# Design review: a nanobody against a Phytophthora coil containing protein

Target, a coil containing protein from Phytophthora (possibly one domain): MTEKLQAIRSKNAKLMETNLSLLLEIRETDTDIDEARRKLLTQCKLLENHGIPVPQHFLELLAESQQIIQGPNEP

Starting nanobody binder, numbered sequentially along the chain: EVQLVESGGGLVQPGGSLRLSCTTSTSDIDFILEGWYRQAPGKQRELVASILSGGSTNYADSMKGRFTISRDNARNTVFLEMNNLTTEDTAVYYCNAVEVPDDSSYANYWGQGTQVTVSS

Computed backbone of the complex, before any changes:
């Protein structure tokens, strides 16, 4: 049971990674990218909370998308 | 208002070390992702290191083995330890923090930067 739950959590996180990656390829609005980043981050935290290693390419995609996101205090 | 304040930058000789600090203005936000980025003159901003709230870390390839990101939650501070510095590491270093307070909210914060200069 625990292995099945961990596999499901990993699959959900992978789906969110794919969503963010596709949105970056088609150059969607900053709002859509922010929402996709939120979803992936939420899944990454869920993986950590359950002791599931976060794949490095998820973290790499979060870093890549960070270069596109601008906030009120952008340098 | 959330503010990120970087410190610890300065002038250092090649091969030297520095530790950067990023302190937030409030202790009541649980940041899901924190990190360090840098920008050299005429170049695009690039990842240096990031850390998830549960401790998972990511480093740019050229920083691996030389830089270490860590977090002290009791002091609301994220550190970047930089070792074996070269002139290629000269840049303004920016702290970044992201919060996801609920299922529909997202906020992304940047510091104003701290200069690191590696020169003989």
């Amino acid at each position: 049971m625990t292995e099945k739950l961990q596999a499901i959590r990993s699959k959900n996180a992978k789906l969110m990674e794919t969503n963010l990656s596709l949105l970056l390829e088609i150059r969607e609005t900053d709002t859509d990218i922010d929402e996709a980043r939120r979803k992936l981050l939420t899944q990454c935290k869920l993986l950590e909370n359950h002791g599931i290693p976060v794949p490095q390419h998820f973290l790499e995609l979060l870093a890549e998308s960070q270069q596109i996101i601008q906030g009120p205090n952008e340098p | 208002e959330v503010q990120l304040v970087e410190s610890g930058g300065g002038l250092v000789q090649p091969g030297g070390s520095l530790r950067l600090s990023c302190t937030t203005s409030t202790s009541d936000i649980d940041f899901i992702l924190e990190g360090w980025y840098r920008q050299a003159p005429g170049k695009q901003r690039e990842l240096v290191a990031s850390i998830l709230s549960g401790g998972s870390t990511n480093y740019a390839d050229s920083m691996k083995g030389r830089f270490t990101i860590s977090r002290d939650n009791a002091r609301n501070t994220v550190f970047l330890e930089m070792n074996n510095l070269t002139t290629e590491d000269t840049a303004v270093y920016y702290c970044n923090a992201v919060e996801v307070p609920d299922d529909s909210s997202y906020a992304n914060y940047w510091g104003q930067g701290t200069q690191v200069t590696v020169s003989s």

All structures and effects came from computer predictions, and none was measured.

Mutant 1 changed serine 53 to glycine in the binder's CDR2, where the serine grazed target Lys45 and Glu48. The predicted direction of binding was downward. Glycine kept only a faint contact with Glu48. So small a loss explained little, though glycine may have loosened the loop.

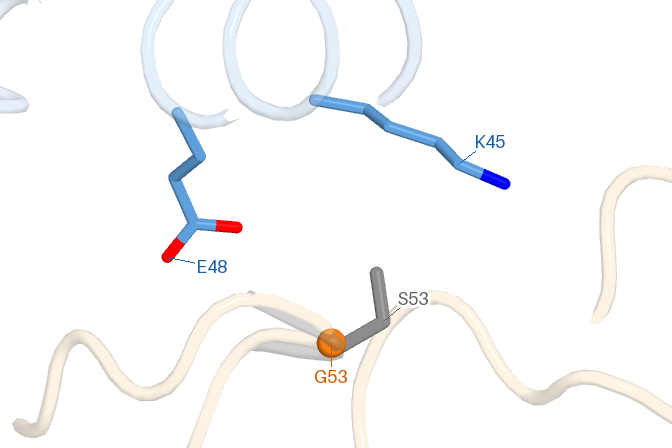
Serine 53 to glycine near target Lys45 and Glu48, with the old side chain gray, the new one orange and target residues blue. These views use one predicted model apiece and draw its polar contacts as dashes; the text follows the consensus of the predictions, so the two can differ.

Mutant 2 changed serine 56 to proline in CDR2 and aspartate 103 to leucine in CDR3. Ser56 hydrogen-bonded to target Glu48 through both backbone and side chain, and the Asp103 backbone bonded to target Arg38. With both mutations, the binder was expected to bind no differently. Proline lost the Glu48 bonds, while leucine kept the backbone bond. New contacts from binder Val100 may have compensated.

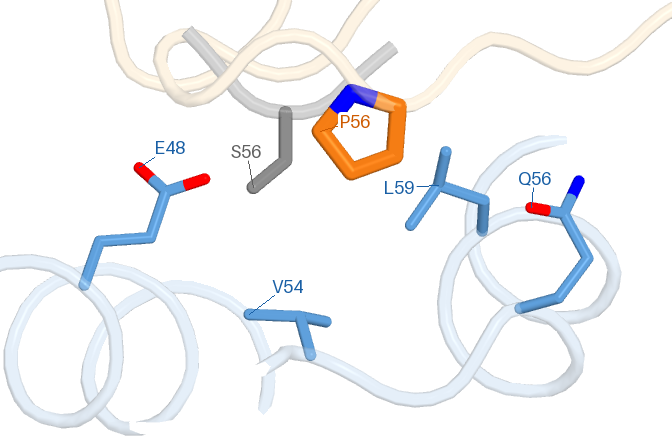
Serine 56 to proline near target Glu48, Val54, Gln56 and Leu59.

Mutant 3 changed tyrosine 106 to asparagine in CDR3. The tyrosine lay against target Asp34 and Arg38 and hydrogen-bonded to Arg37. In the model, this left the binder worse at binding. Asparagine retained only Arg38, probably lacking the reach and breadth to cover this charged stretch of helix.

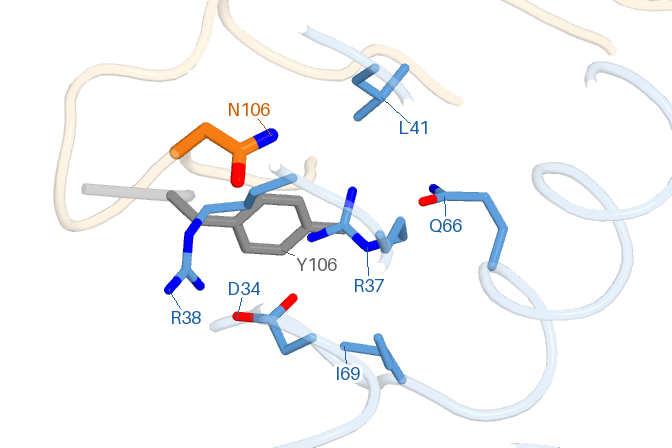
Tyrosine 106 to asparagine near target Asp34, Arg37 and Arg38.

Mutant 4 changed threonine 57 to alanine in CDR2, at a residue whose backbone bonded to target Gln56. The variant was predicted to bind about as well as the current lead, still the starting design. Alanine kept that bond, suggesting the side chain mattered little.

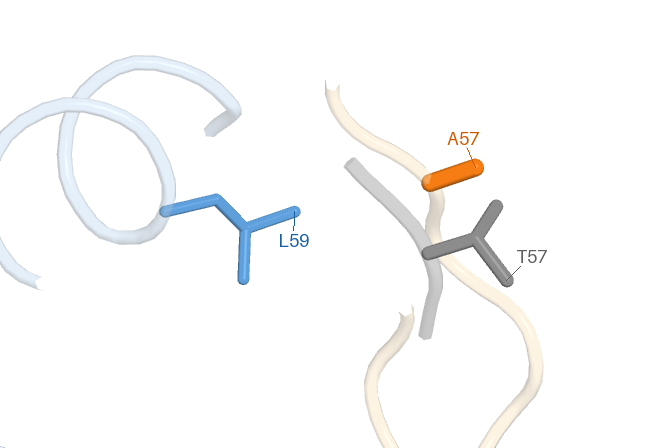
Threonine 57 to alanine near target Leu59.

Mutant 5 changed isoleucine 32 to tyrosine in CDR1 and glycine 54 to asparagine in CDR2. Ile32 rested against target Leu41 and Lys45, and the Gly54 backbone bonded to target Glu48. Predicted binding fell sharply. The model could not place the binder reliably, so neither contacts nor individual blame could be assigned.

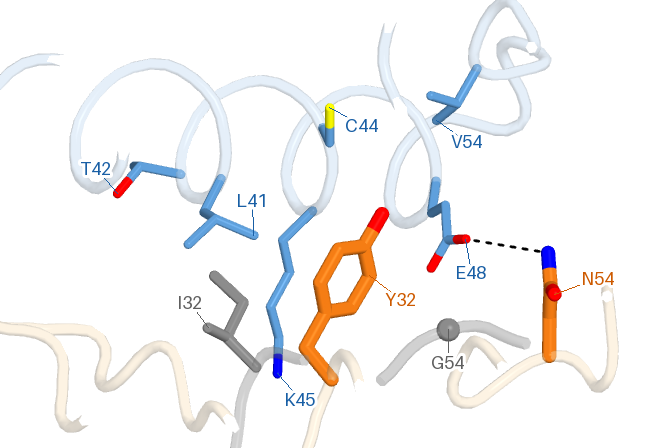
Isoleucine 32 to tyrosine and glycine 54 to asparagine near target Leu41, Lys45 and Glu48.

Mutant 6 changed aspartate 103 to isoleucine and tyrosine 106 to valine. The aspartate's backbone bonded to target Arg38, and the tyrosine spanned Asp34, Arg37 and Arg38. Given this pair, the binder was expected to bind worse. Ile103 preserved the backbone bond, but Val106 reached only Arg38. The resemblance to mutant 3 pointed to the missing tyrosine.

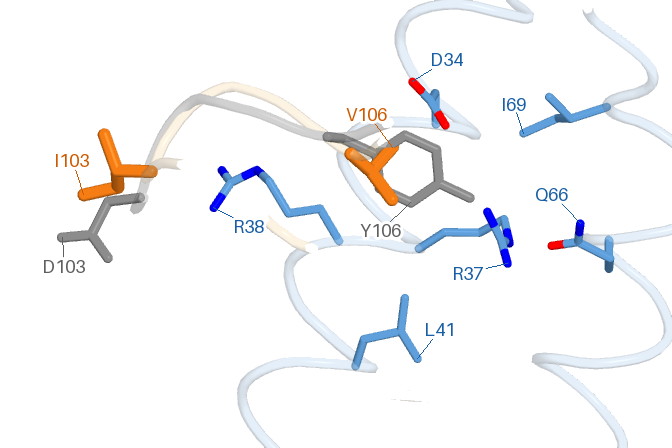
Tyrosine 106 to valine and aspartate 103 to isoleucine near target Asp34, Arg37 and Arg38.

Mutant 7 changed aspartate 103 to glutamate, lengthening the acidic residue whose backbone bonded to target Arg38. Modelled binding appeared no better or worse. The bond persisted, as with leucine and isoleucine, so this position seemed to work through its main chain.

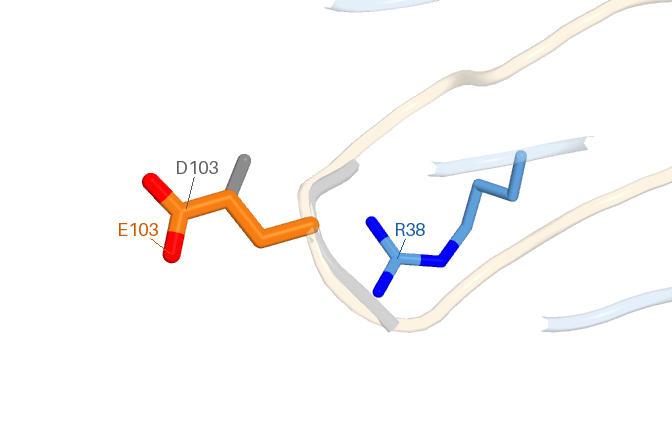
Aspartate 103 to glutamate near target Arg38.

Mutant 8 changed serine 56 to histidine, replacing a hydrogen-bond partner of target Glu48. The variant was predicted to bind about as well as the current lead. Histidine traded those bonds for contact with target Leu59. Binder Leu47 gained a backbone bond to target Gln67, and binder Val100 engaged target Leu41 and Lys45. Gains and losses apparently balanced.

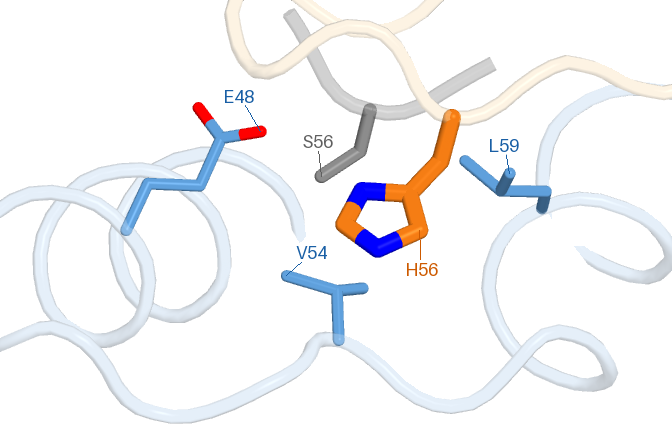
Serine 56 to histidine near target Glu48, Val54 and Leu59.

Mutant 9 changed serine 56 to alanine and asparagine 58 to serine, both in CDR2. Ser56 bonded to target Glu48, while Asn58 bonded to the target's Leu59 backbone and touched Leu59 and Glu60. Predicted binding moved in neither direction. Ala56 only brushed Leu59, and Ser58 lay against it without bonding. The original bonds looked dispensable, though new ones from the binder's framework may have offset their loss.

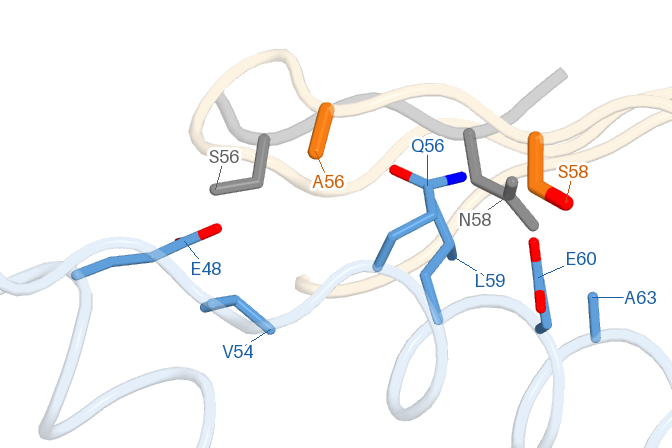
Asparagine 58 to serine and serine 56 to alanine near target Glu48, Leu59 and Glu60.

Mutant 10 changed isoleucine 32 to tyrosine alone, at the contact with target Leu41 and Lys45. With this mutation, the binder was expected to bind worse. Tyrosine added hydrogen bonds to target Glu48 and the Cys44 and Lys45 backbone, but binder Gly54 and Asn58 lost their bonds to the target. The ring may have crowded CDR2. The steeper fall in mutant 5 suggested that Asn54 had added harm there.

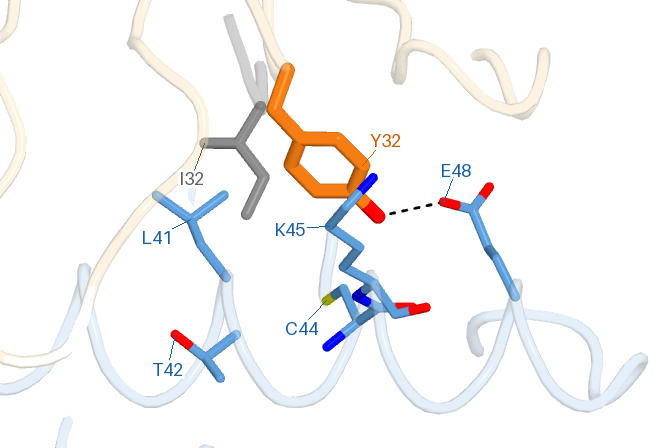
Isoleucine 32 to tyrosine near target Leu41, Cys44, Lys45 and Glu48.

Mutant 11 changed serine 56 to glutamine, again replacing the serine bonded to target Glu48. In the model, this left the binder better at binding, and it became the current lead. Glutamine lay against target Val54 and hydrogen-bonded to its backbone and to target Gln56. Binder Leu47 and Val100 gained the same contacts as in mutant 8, so the advantage probably came from the long amide reaching partners that proline, histidine and alanine had not bonded.

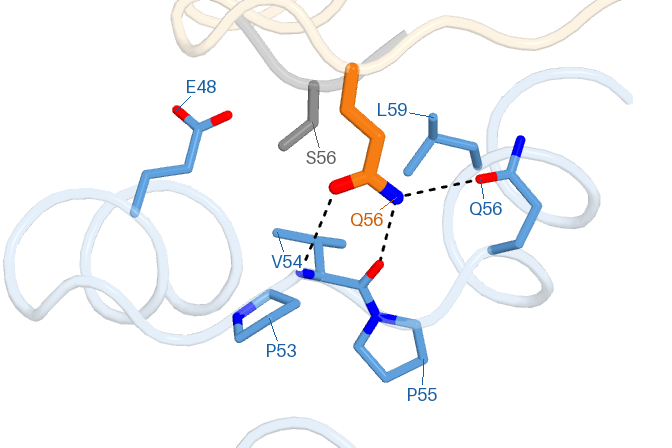
Serine 56 to glutamine near target Glu48, Val54 and Gln56.

Mutant 12 changed asparagine 58 to threonine and tyrosine 106 to glycine. Asn58 bonded to the target's Leu59 backbone, and Tyr106 now covered target Asp34, Arg37, Arg38 and Leu41. The variant was predicted to bind less tightly than the current lead. The binder shifted, with Thr58 touching target Gln56 and Leu59 and Gly106 making only a backbone bond to Arg37. Losing the ring was a plausible cause, though it was not isolated.

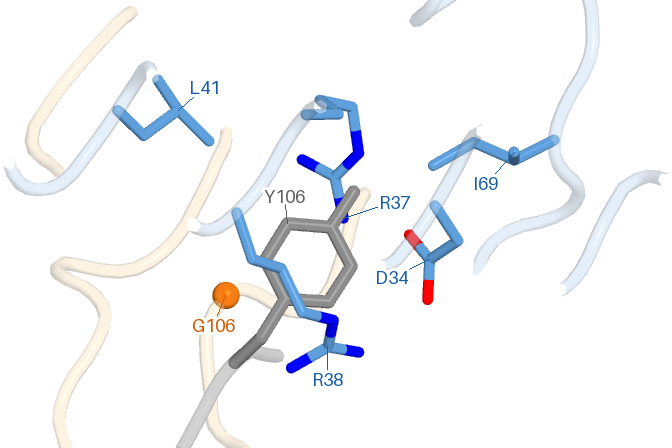
Tyrosine 106 to glycine near target Asp34, Arg37, Arg38 and Leu41.

Mutant 13 changed tyrosine 106 to arginine, replacing the ring that stretched from target Asp34 to Leu41. The predicted direction of binding was downward. Arginine touched only target Arg38. Length alone apparently could not replace an aromatic face, and a positive charge probably sat poorly beside the target's arginines.

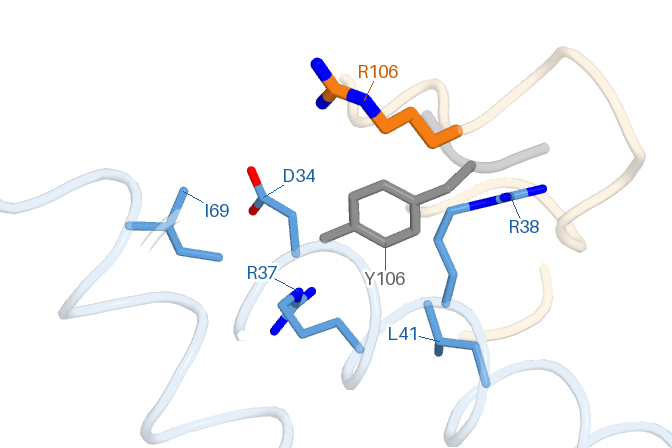
Tyrosine 106 to arginine near target Asp34, Arg37, Arg38 and Leu41.

Mutant 14 changed isoleucine 32 to leucine, where the isoleucine met target Leu41 and Lys45. Given leucine, the binder was expected to bind no differently, and the current lead stood. Both contacts survived, consistent with a site suited to a medium aliphatic side chain.

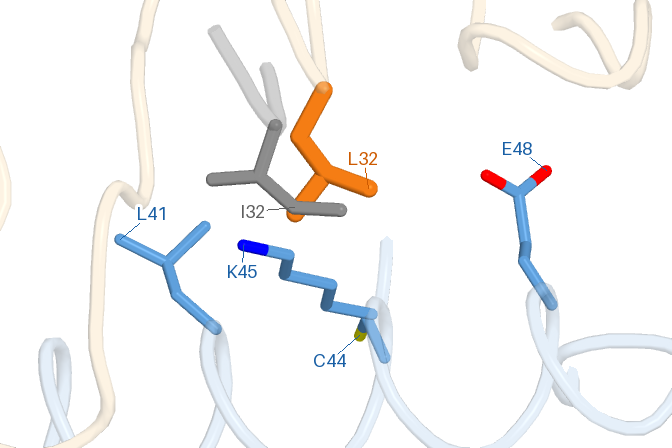
Isoleucine 32 to leucine near target Leu41 and Lys45.

Mutant 15 changed serine 104 to glycine and tyrosine 106 to asparagine in CDR3. Ser104 skimmed target Arg38, and Tyr106 covered Asp34, Arg37, Arg38 and Leu41. In the model, the pair left the binder worse at binding. Gly104 gained a backbone bond to Arg38, but Asn106 again touched only that residue. The new bond apparently could not make up for the ring.

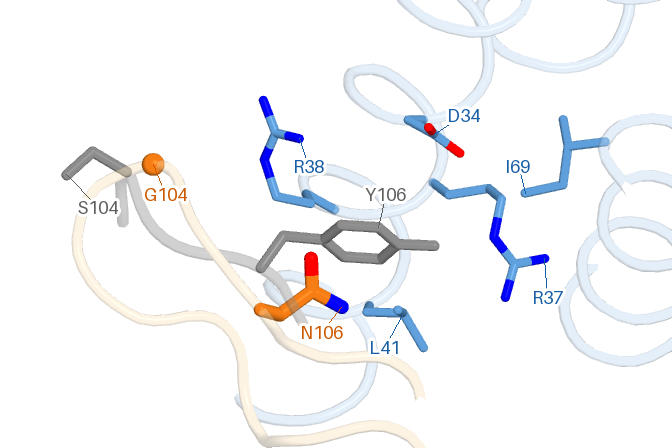
Tyrosine 106 to asparagine and serine 104 to glycine near target Asp34, Arg37, Arg38 and Leu41.

Mutant 16 changed proline 101 to valine in CDR3, where the proline lightly touched target Lys45. The variant was predicted to bind less tightly than the current lead. Valine found no lasting partner, and binder Ile32, Tyr37 and Leu47 each lost contacts. Proline's rigidity may have held the loop in a useful shape.

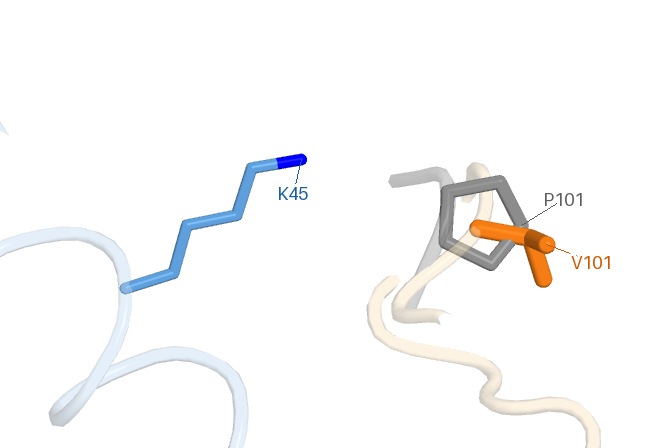
Proline 101 to valine near target Lys45.

Mutant 17 changed leucine 52 to isoleucine in CDR2, where the leucine nestled against target Glu48, Val54 and Leu59. Predicted binding stayed about level, and the mutation was not kept. Isoleucine held those contacts and added target Cys44, suggesting that either isomer filled this largely hydrophobic patch.

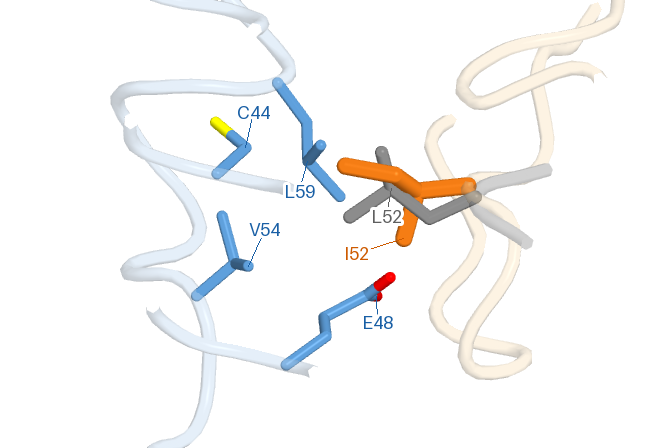
Leucine 52 to isoleucine near target Cys44, Glu48, Val54 and Leu59.

Mutant 18 changed isoleucine 32 to leucine and asparagine 108 to tyrosine. Ile32 touched target Leu41 and Lys45, and Asn108, in CDR3, hydrogen-bonded to target Gln66. With both, the binder was expected to bind better, and this became the current lead. Leu32 kept the same partners, while Tyr108 spread across target Gln66, Ile69 and Gln70 and bonded to Gln70. Since Leu32 alone had been neutral, the ring's broader coverage probably supplied the gain.

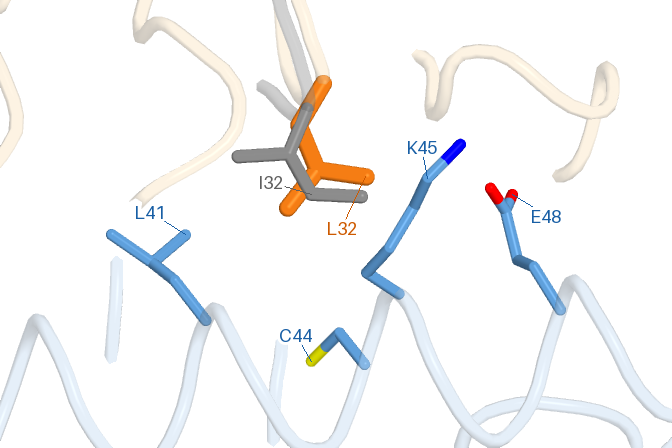
Isoleucine 32 to leucine near target Leu41, Cys44, Lys45 and Glu48.

Mutant 19 changed glutamate 99 to aspartate and tyrosine 108 to asparagine in CDR3. Glu99 had no persistent target contact, and Tyr108 covered target Gln66, Ile69 and Gln70. In the model, this left the binder worse at binding. Asp99 remained unengaged, and Asn108 only bonded to Gln66. That supported the tyrosine's value, although an indirect effect of Asp99 was not excluded.

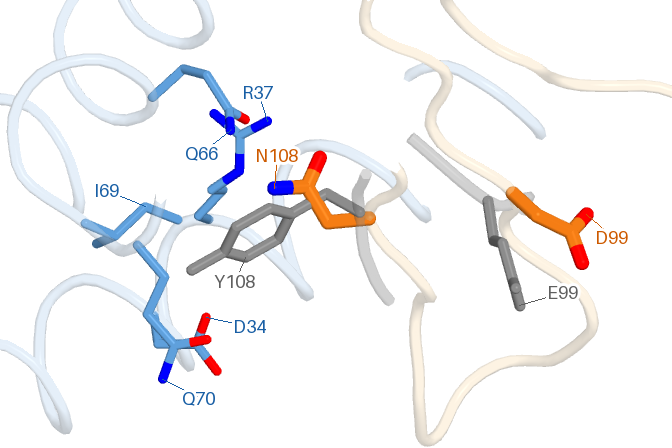
Tyrosine 108 to asparagine and glutamate 99 to aspartate near target Gln66, Ile69 and Gln70.

The best design was mutant 18, carrying isoleucine 32 to leucine, serine 56 to glutamine and asparagine 108 to tyrosine. It was predicted to bind far better than the starting design, with moderate confidence in the modelled interface.

Final sequence: EVQLVESGGGLVQPGGSLRLSCTTSTSDIDFLLEGWYRQAPGKQRELVASILSGGQTNYADSMKGRFTISRDNARNTVFLEMNNLTTEDTAVYYCNAVEVPDDSSYAYYWGQGTQVTVSS

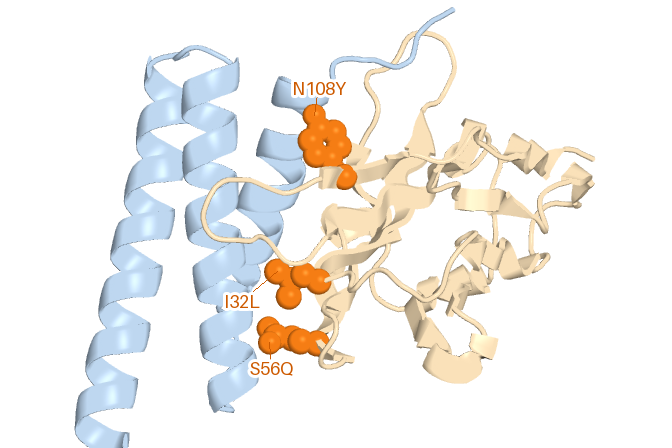
The final complex, with the target pale blue, the binder pale orange and side chains that differ from the start as orange spheres.

The predictions favored a binder with two tyrosines in CDR3: Tyr106 over target Asp34, Arg37, Arg38 and Leu41, and Tyr108 over target Gln66, Ile69 and Gln70. In CDR2 they favored glutamine at 56, long enough to bond with the target's Val54 backbone and Gln56. Leucine or isoleucine suited both position 32, against target Leu41 and Lys45, and position 52, against target Val54 and Leu59. Binder positions 57 and 103 bonded through their backbones and tolerated other side chains.

The predictions disfavored replacing either CDR3 tyrosine, putting glycine at 53 or valine at 101, and placing tyrosine at 32, especially together with asparagine at 54. Extra hydrogen bonds did not by themselves improve predicted binding, particularly when neighboring contacts were lost.